# Designing a minibinder for a BsuPI domain protein

The target was a bacterial intracellular proteinase inhibitor BsuPI domain-containing protein.

Target sequence: MRDPIRLGLFLAALLLAGTTYPAFAEITLTSDKPVYVTGEIVHLTAHNAGPADEEFVSSPVFVIFNTDTDECVWGCAGLPVLTPFVAGETVTMDWDTGFVPDEPGNYAVGLAVSGSPTTTYTLIAGVGSIPTAWGTLKARYHKRAE

Starting binder: QKYEKLKGLNLEFLIKEAKPYYKKLKKELGIKVSFEEFLDIFYEAYVEYANDPNEMLEKIVESIKEAQ

Predicted structure:
């Protein structure tokens, strides 16, 4: 008989390696609502609930696609900058739909991390009277350009 | 050489991502810079403000005014 104690320790080590390897980061990604009108801000929040730390593999860390056209609208150029996304950390991005080039349609948001969750939002056309960073910037640009 | 800082960055994707901003700024602000000049400005702001597109756009507009 081969040494059953050494075989048992070997099998236990394999099981422990398997269980310790899949220490996952539970990552959530949300927008503050599912539908926006042009001029509203999409408040994006990503949270690593742990237990594992992760790492963003590029920057920007949020990536946005128009799913109607399959076109990337933000973050696909991807700078090769590694940034920790540690357990318990929250990162946010404000995506101002009146400021950035964001056409009415359906959008998906992801993160620059392996196994990223996704969230979606819909942008509908609106008559913006909502104060925005863009409205402020336009006023300043024209006022100073004179 | 010009985009040497782009290590690992796909220039085609940078151009594709920059183009909608350029079109919006030409249409709504009447900016005068060429797309080539804009792409340099966009890249520098993108590197600095990759996680804050509003600040990036403010920097871009400031840099355009300076270049004109």
């Amino acid at each position: 008989m081969r040494d059953p104690i050494r075989l048992g320790l070997f099998l236990a080590a394999l099981l422990l390696a398997g269980t310790t390897y899949p220490a996952f980061a539970e990552i959530t990604l949300t927008s503050d609502k599912p539908v926006y009108v042009t001029g509203e801000i999409v408040h994006l929040t990503a949270h690593n609930a742990g237990p594992a730390d992760e790492e963003f593999v590029s920057s920007p860390v949020f990536v946005i696609f128009n799913t109607d056209t399959d076109e990337c609208v933000w973050g696909c150029a991807g700078l090769p900058v590694l940034t920790p996304f540690v357990a318990g950390e929250t990162v946010t991005m404000d995506w101002d739909t009146g400021f950035v080039p964001d056409e009415p349609g359906n959008y998906a948001v992801g993160l620059a991390v392996s196994g990223s969750p996704t969230t979606t939002y819909t942008l509908i056309a609106g008559v913006g009277s909502i104060p925005t960073a863009w409205g402020t910037l336009k006023a300043r640009y024209h006022k100073r350009a004179e | 050489q010009k985009y040497e800082k782009l290590k690992g960055l796909n220039l085609e994707f940078l151009i594709k991502e920059a183009k909608p901003y350029y079109k919006k700024l030409k249409k709504e602000l009447g900016i005068k810079v060429s797309f080539e000049e804009f792409l340099d400005i966009f890249y520098e702001a993108y590197v600095e403000y990759a996680n804050d597109p509003n600040e990036m756009l403010e920097k871009i507009v400031e840099s355009i005014k300076e270049a004109q």

Every structure and outcome here was a computer's prediction, with nothing measured at the bench.

## Along the target's helix

Round 1 changed binder Leu29 to Phe and Asn54 to Lys, and the predicted hold was neither tighter nor looser. Phe29 kept leucine's contacts with target Trp134, Lys138 and Tyr141 and added Leu137, while Lys54, like asparagine, rested on target Phe99. The starting design remained the template, the best so far and the basis for the next round.

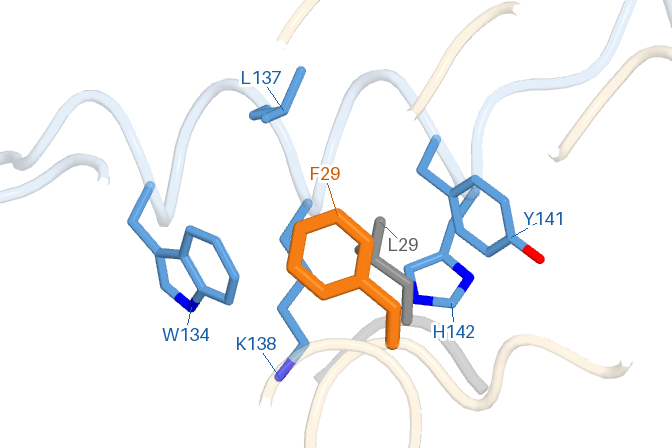
Leu29 to Phe near target Trp134, Leu137, Lys138 and Tyr141, with the old side chain gray, the new orange and the target's residues blue. Here and below, any dashes link polar atoms that lie close in one sampled model; only those that persist from model to model count as bonds in the text.

In round 2, the predicted effect of binder Pro20 to Val and Glu28 to Asp was favorable. Proline had only grazed target Pro101, whereas valine settled against Val100. The shorter Asp28 kept the hydrogen bond to target Trp134 and the salt bridge with Lys138, and added packing on Lys138 and a backbone hydrogen bond to His142. Either replacement could have helped, and both entered the template.

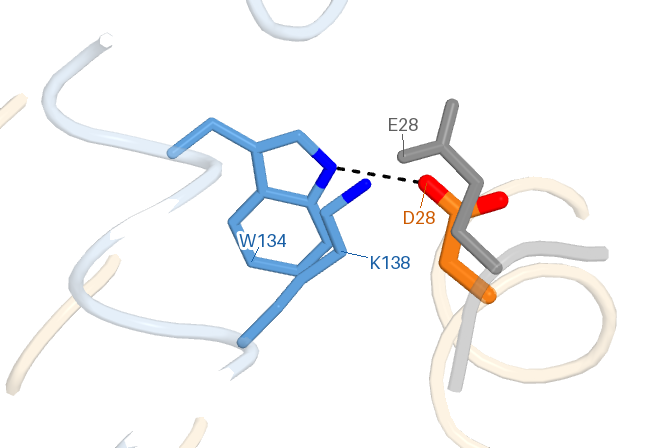
Glu28 to Asp beside target Trp134 and Lys138.

In round 3, with binder Leu57 to Gln and Val61 to Thr, predicted binding worsened sharply. Leu57 had touched target Phe99, Trp134 and Leu137, and Val61 had touched Leu137 and Tyr141. The variant could not be placed reliably, but polar groups plausibly suited this greasy surface poorly.

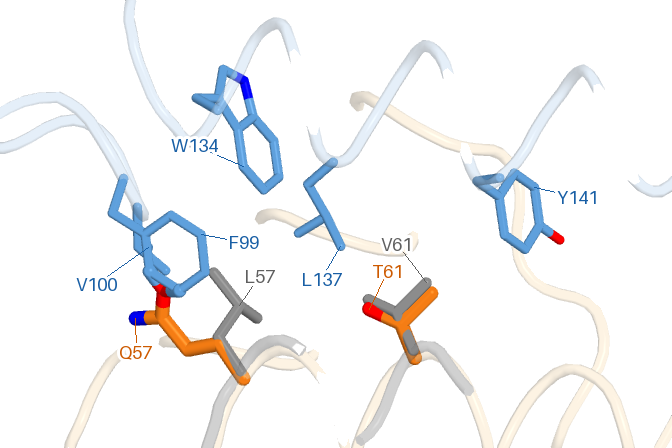
Leu57 to Gln and Val61 to Thr near target Phe99, Trp134, Leu137 and Tyr141.

## Around target Trp74 and its neighboring loops

Round 4, binder Phe13 to Asn with Leu14 to Phe, brought a decline from the template in predicted affinity. Phe13 had covered target Cys76 and Ala77, but the small, polar asparagine reached only Cys76. Position 14 still touched Ala77. This round alone could not divide the blame.

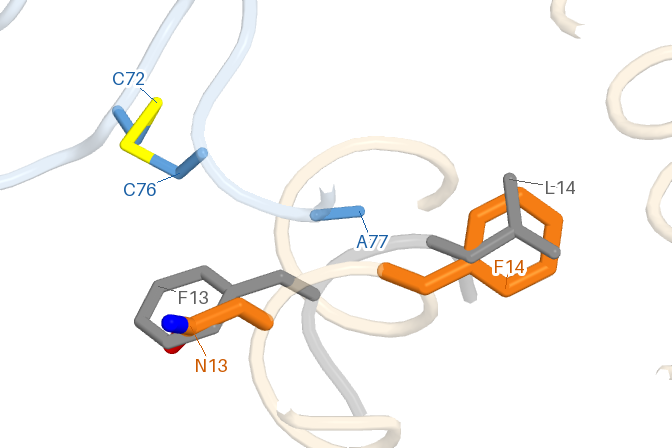
Phe13 to Asn and Leu14 to Phe near target Cys76 and Ala77.

Round 5's binder, with Tyr21 to Met and Pro53 to Ala, was predicted to fall far short of the template. Tyr21 had lain against target Phe99 and Val100, and Pro53 against Trp74, Met93 and Trp95. No dependable model of the complex emerged. Losing either ring may have cost nonpolar contact, and proline may also have steadied the start of the binder's third helix.

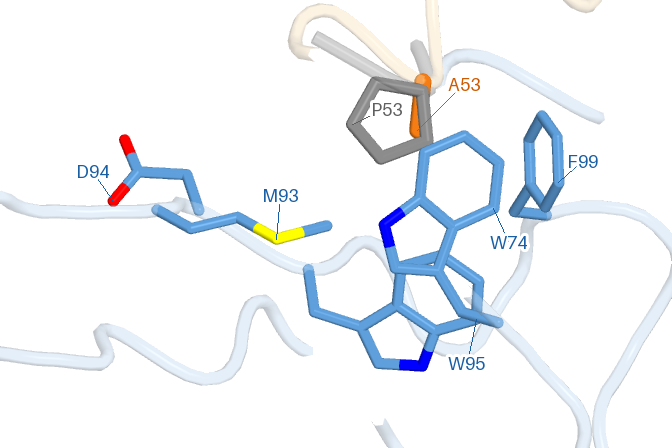
Pro53 to Ala near target Trp74, Met93 and Trp95.

Round 6 made one change, binder Asn51 to Gln, and the modelled hold was looser. From its loop, asparagine had hydrogen-bonded to target Ser59 and the backbone of Val61 while touching Pro60 and Val61. Glutamine kept only the Ser59 bond, suggesting that one extra carbon put the amide out of register.

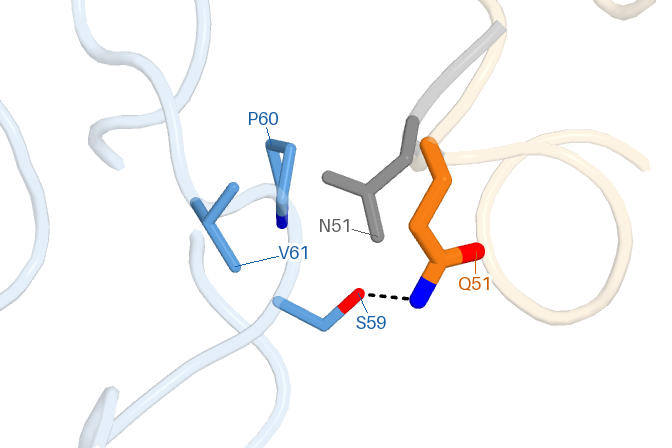
Asn51 to Gln beside target Ser59, Pro60 and Val61.

## The target's helix and the flanks of the site

In round 7, the computed effect of binder Asn54 to Phe was favorable. Asparagine, near the start of the third helix, had hydrogen-bonded to the backbone of target Asp94. Phenylalanine instead leaned on Ala133 and Leu137 in the target's helix. Covering nonpolar surface apparently outweighed the lost bond, and Phe54 joined the template.

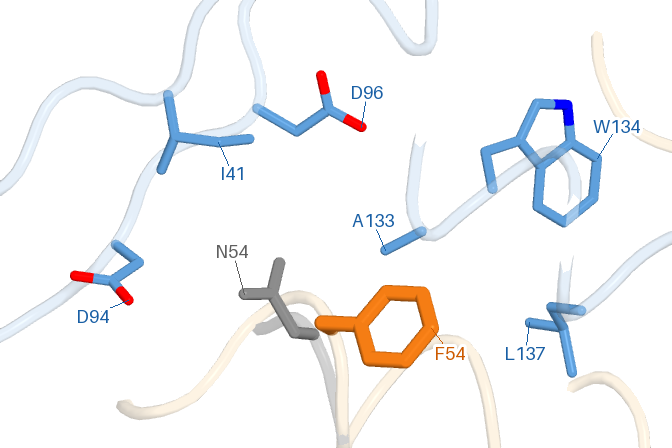
Asn54 to Phe near target Asp94, Ala133 and Leu137.

In round 8, with binder Asp28 to Glu and Val47 to Lys, predicted binding worsened. Glu28 kept the hydrogen bond to target Trp134 and formed a salt bridge with Lys138, but no longer packed on that lysine. Lys47 still met target Leu79, though it brought a charge to a nonpolar neighbor. Either could have been responsible.

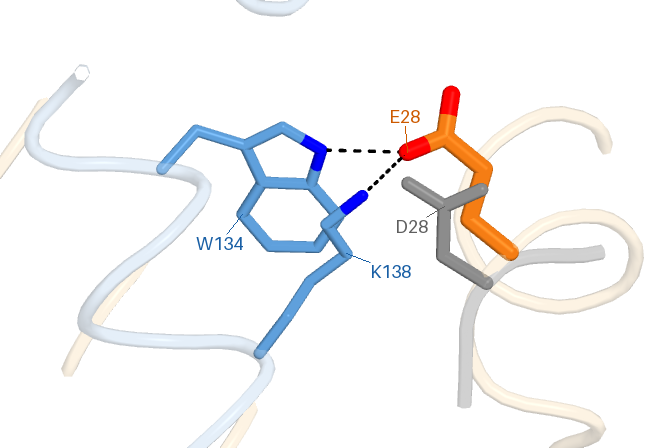
Asp28 to Glu beside target Trp134 and Lys138.

## The binder's first helix

Round 9 tried binder Leu14 to Phe alone, and predicted affinity dropped far below the template's. Both side chains touched target Ala77, but binder Val20 lost its contact with target Val100. The bulkier ring may have shifted the helix, although the contacts hardly explained so large a drop.

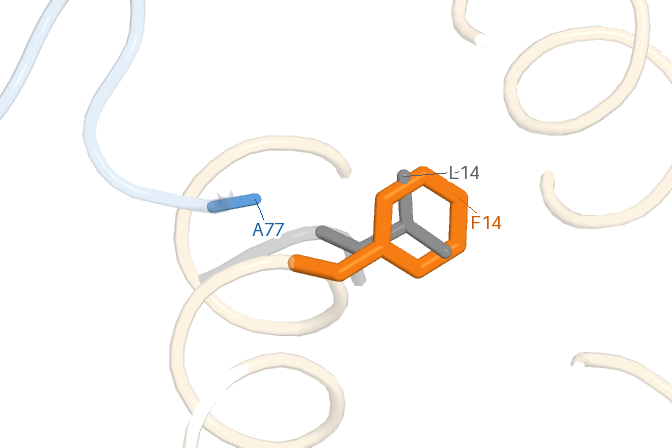
Leu14 to Phe beside target Ala77.

Round 10's binder, with only Phe13 to Asn, was predicted to underperform the template. Again asparagine kept target Cys76 and lost Ala77, and binder Tyr21 also left target Trp74. A broad ring seemed to cover this loop better than a small amide did.

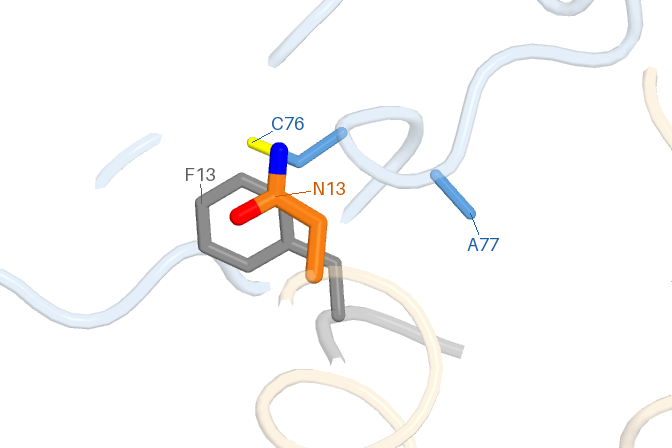
Phe13 to Asn beside target Cys76 and Ala77.

Round 11 changed binder Phe13 to Leu and Glu62 to Asn, and the predicted hold was much looser. Leucine also reached target Cys76 but missed Ala77, hinting that being nonpolar was not enough. Binder Tyr21 lost target Trp74 and Phe99. In the third helix, Glu62 had made no lasting contact and Asn62 merely brushed target Lys138, but its share in the loss was unknown.

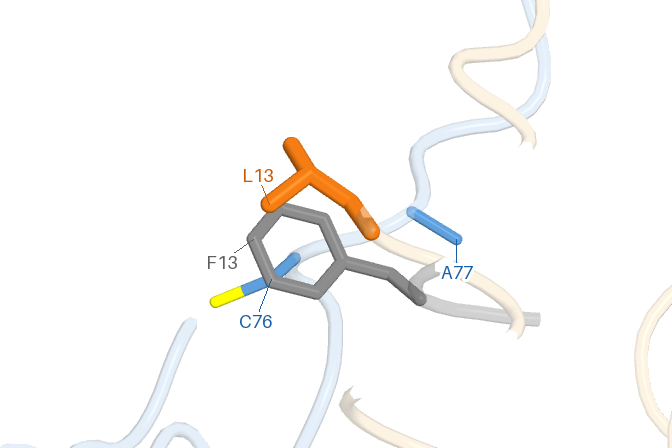
Phe13 to Leu beside target Cys76 and Ala77.

In round 12, the predicted effect of binder Leu14 to Tyr and Tyr21 to His was strongly detrimental. Tyr14 still touched target Ala77, but repeated the bulk of round 9. His21 gave up tyrosine's packing on target Trp74 and Phe99 for contact with Pro101 and hydrogen bonds to the backbones of Val73 and Val100. Those new bonds did not rescue the pair.

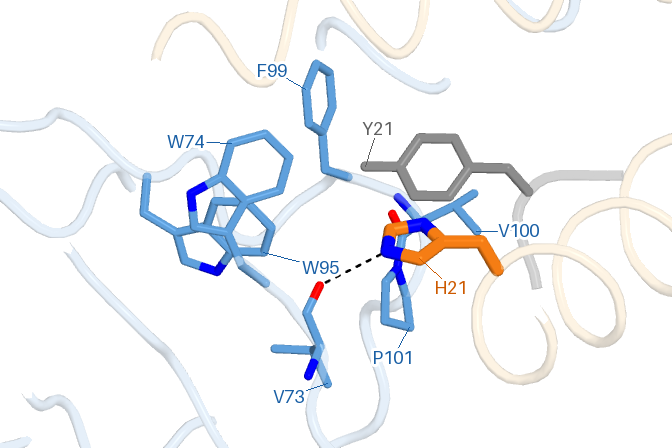
Tyr21 to His among target Val73, Trp74, Phe99, Val100 and Pro101.

## The binder's second and third helices

In round 13, with binder Lys65 to Leu, predicted binding held. Near the end of the third helix, lysine had touched target Tyr141 and Arg144, placing two positive charges close together. Leucine removed that pairing, kept both contacts and added Ala145. The repulsion may have mattered little at this edge, and the template kept lysine.

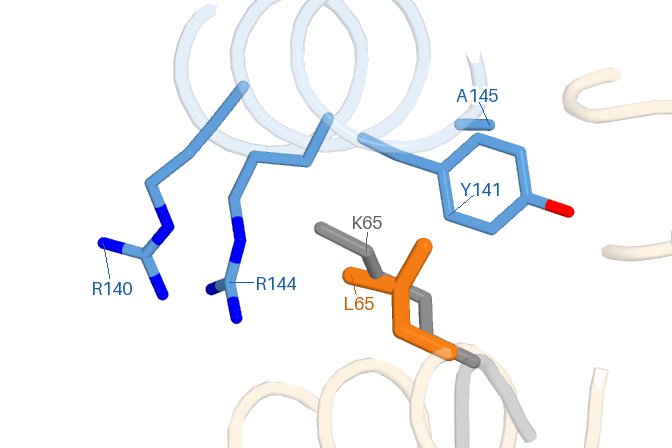
Lys65 to Leu near target Tyr141, Arg144 and Ala145.

Round 14, binder Val47 to Ala, showed no real departure from the template in computed affinity. Valine, in the second helix, had rested on target Leu79, which alanine scarcely reached. That contact seemed dispensable, though valine stayed in the template.

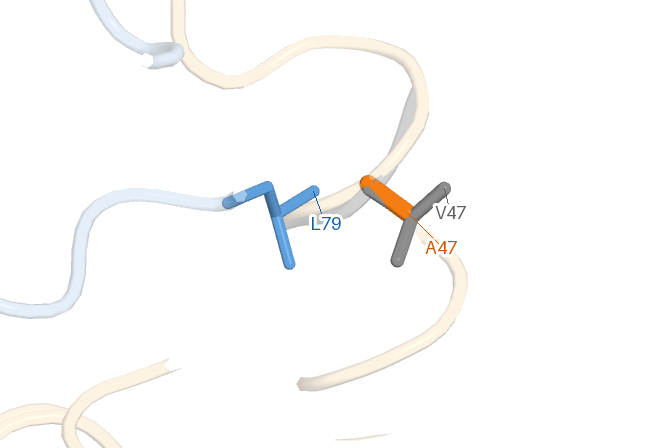
Val47 to Ala beside target Leu79.

Round 15's binder, with Leu25 to Phe and Leu57 to Phe, was predicted to roughly match the template. Phe25, in the first helix, kept target Trp134 and added Phe99. Phe57 kept target Phe99 and Leu137 but exchanged Trp134 for Trp74. The patch apparently accepted larger nonpolar side chains without rewarding them, and both leucines stayed.

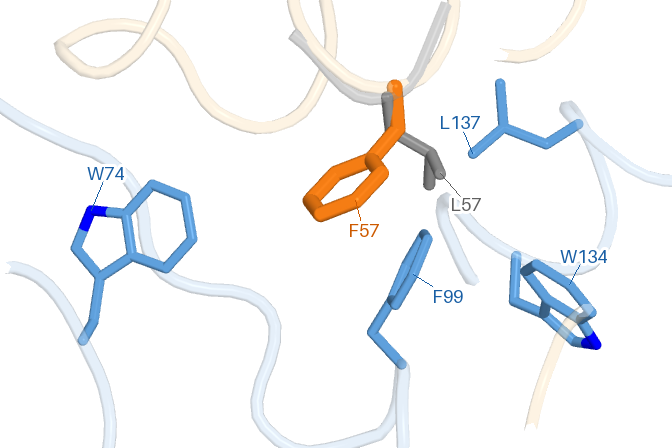
Leu57 to Phe among target Trp74, Phe99, Trp134 and Leu137.

Round 16 changed binder Ala50 to Gly and Phe54 to Ile, and the predicted hold was tighter. Alanine had touched target Pro60 and Trp74, whereas glycine made a backbone hydrogen bond to Trp74, perhaps helped by a more flexible loop. Ile54 kept target Ala133, lost Leu137 and reached Ile41, Asp94 and Asp96. Neither replacement was tried alone, and both were kept.

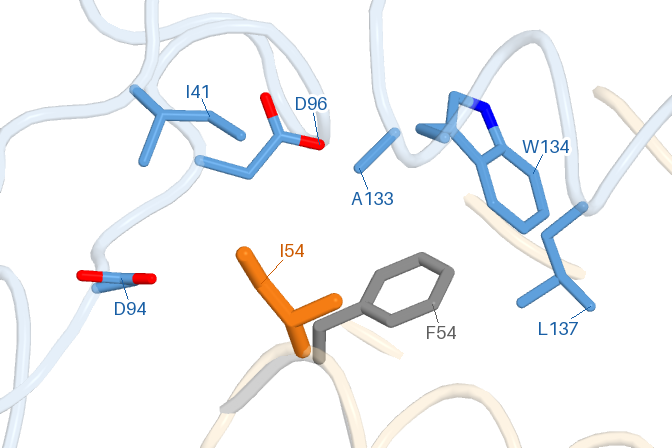
Phe54 to Ile among target Ile41, Asp94, Asp96, Ala133 and Leu137.

## What this target wanted

The best design came from round 16 and carried Val20, Asp28, Gly50 and Ile54. It had a confidently modelled interface and was predicted to bind far better than the start.

Final binder: QKYEKLKGLNLEFLIKEAKVYYKKLKKDLGIKVSFEEFLDIFYEAYVEYGNDPIEMLEKIVESIKEAQ

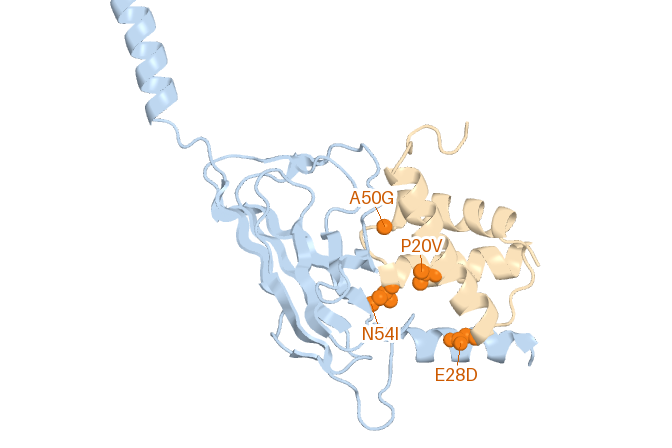
The final complex, with the target pale blue, the binder pale orange and side chains that differ from the start as orange spheres.

The predictions favored nonpolar cover for the target's aromatic residues and helix: binder Tyr21 and Pro53 at target Trp74, and binder Leu25, Leu29, Leu57 and Val61 along the surface from target Phe99 to Tyr141. That evidence came from paired replacements, as did the support for binder Val20, Asp28 and Gly50.

Single replacements gave firmer guidance. They favored binder Phe13 and Leu14 at the target's Cys76 and Ala77, and the short amide of binder Asn51 at target Ser59 and Val61. They also favored a nonpolar side chain at binder position 54, near target Ala133. Binder positions 47 and 65 tolerated alanine and leucine, respectively.

The predictions argued against shrinking binder Phe13, putting a ring at 14 or lengthening Asn51. With less certainty, they also discouraged replacing Tyr21 or Pro53, or making positions 57 and 61 polar.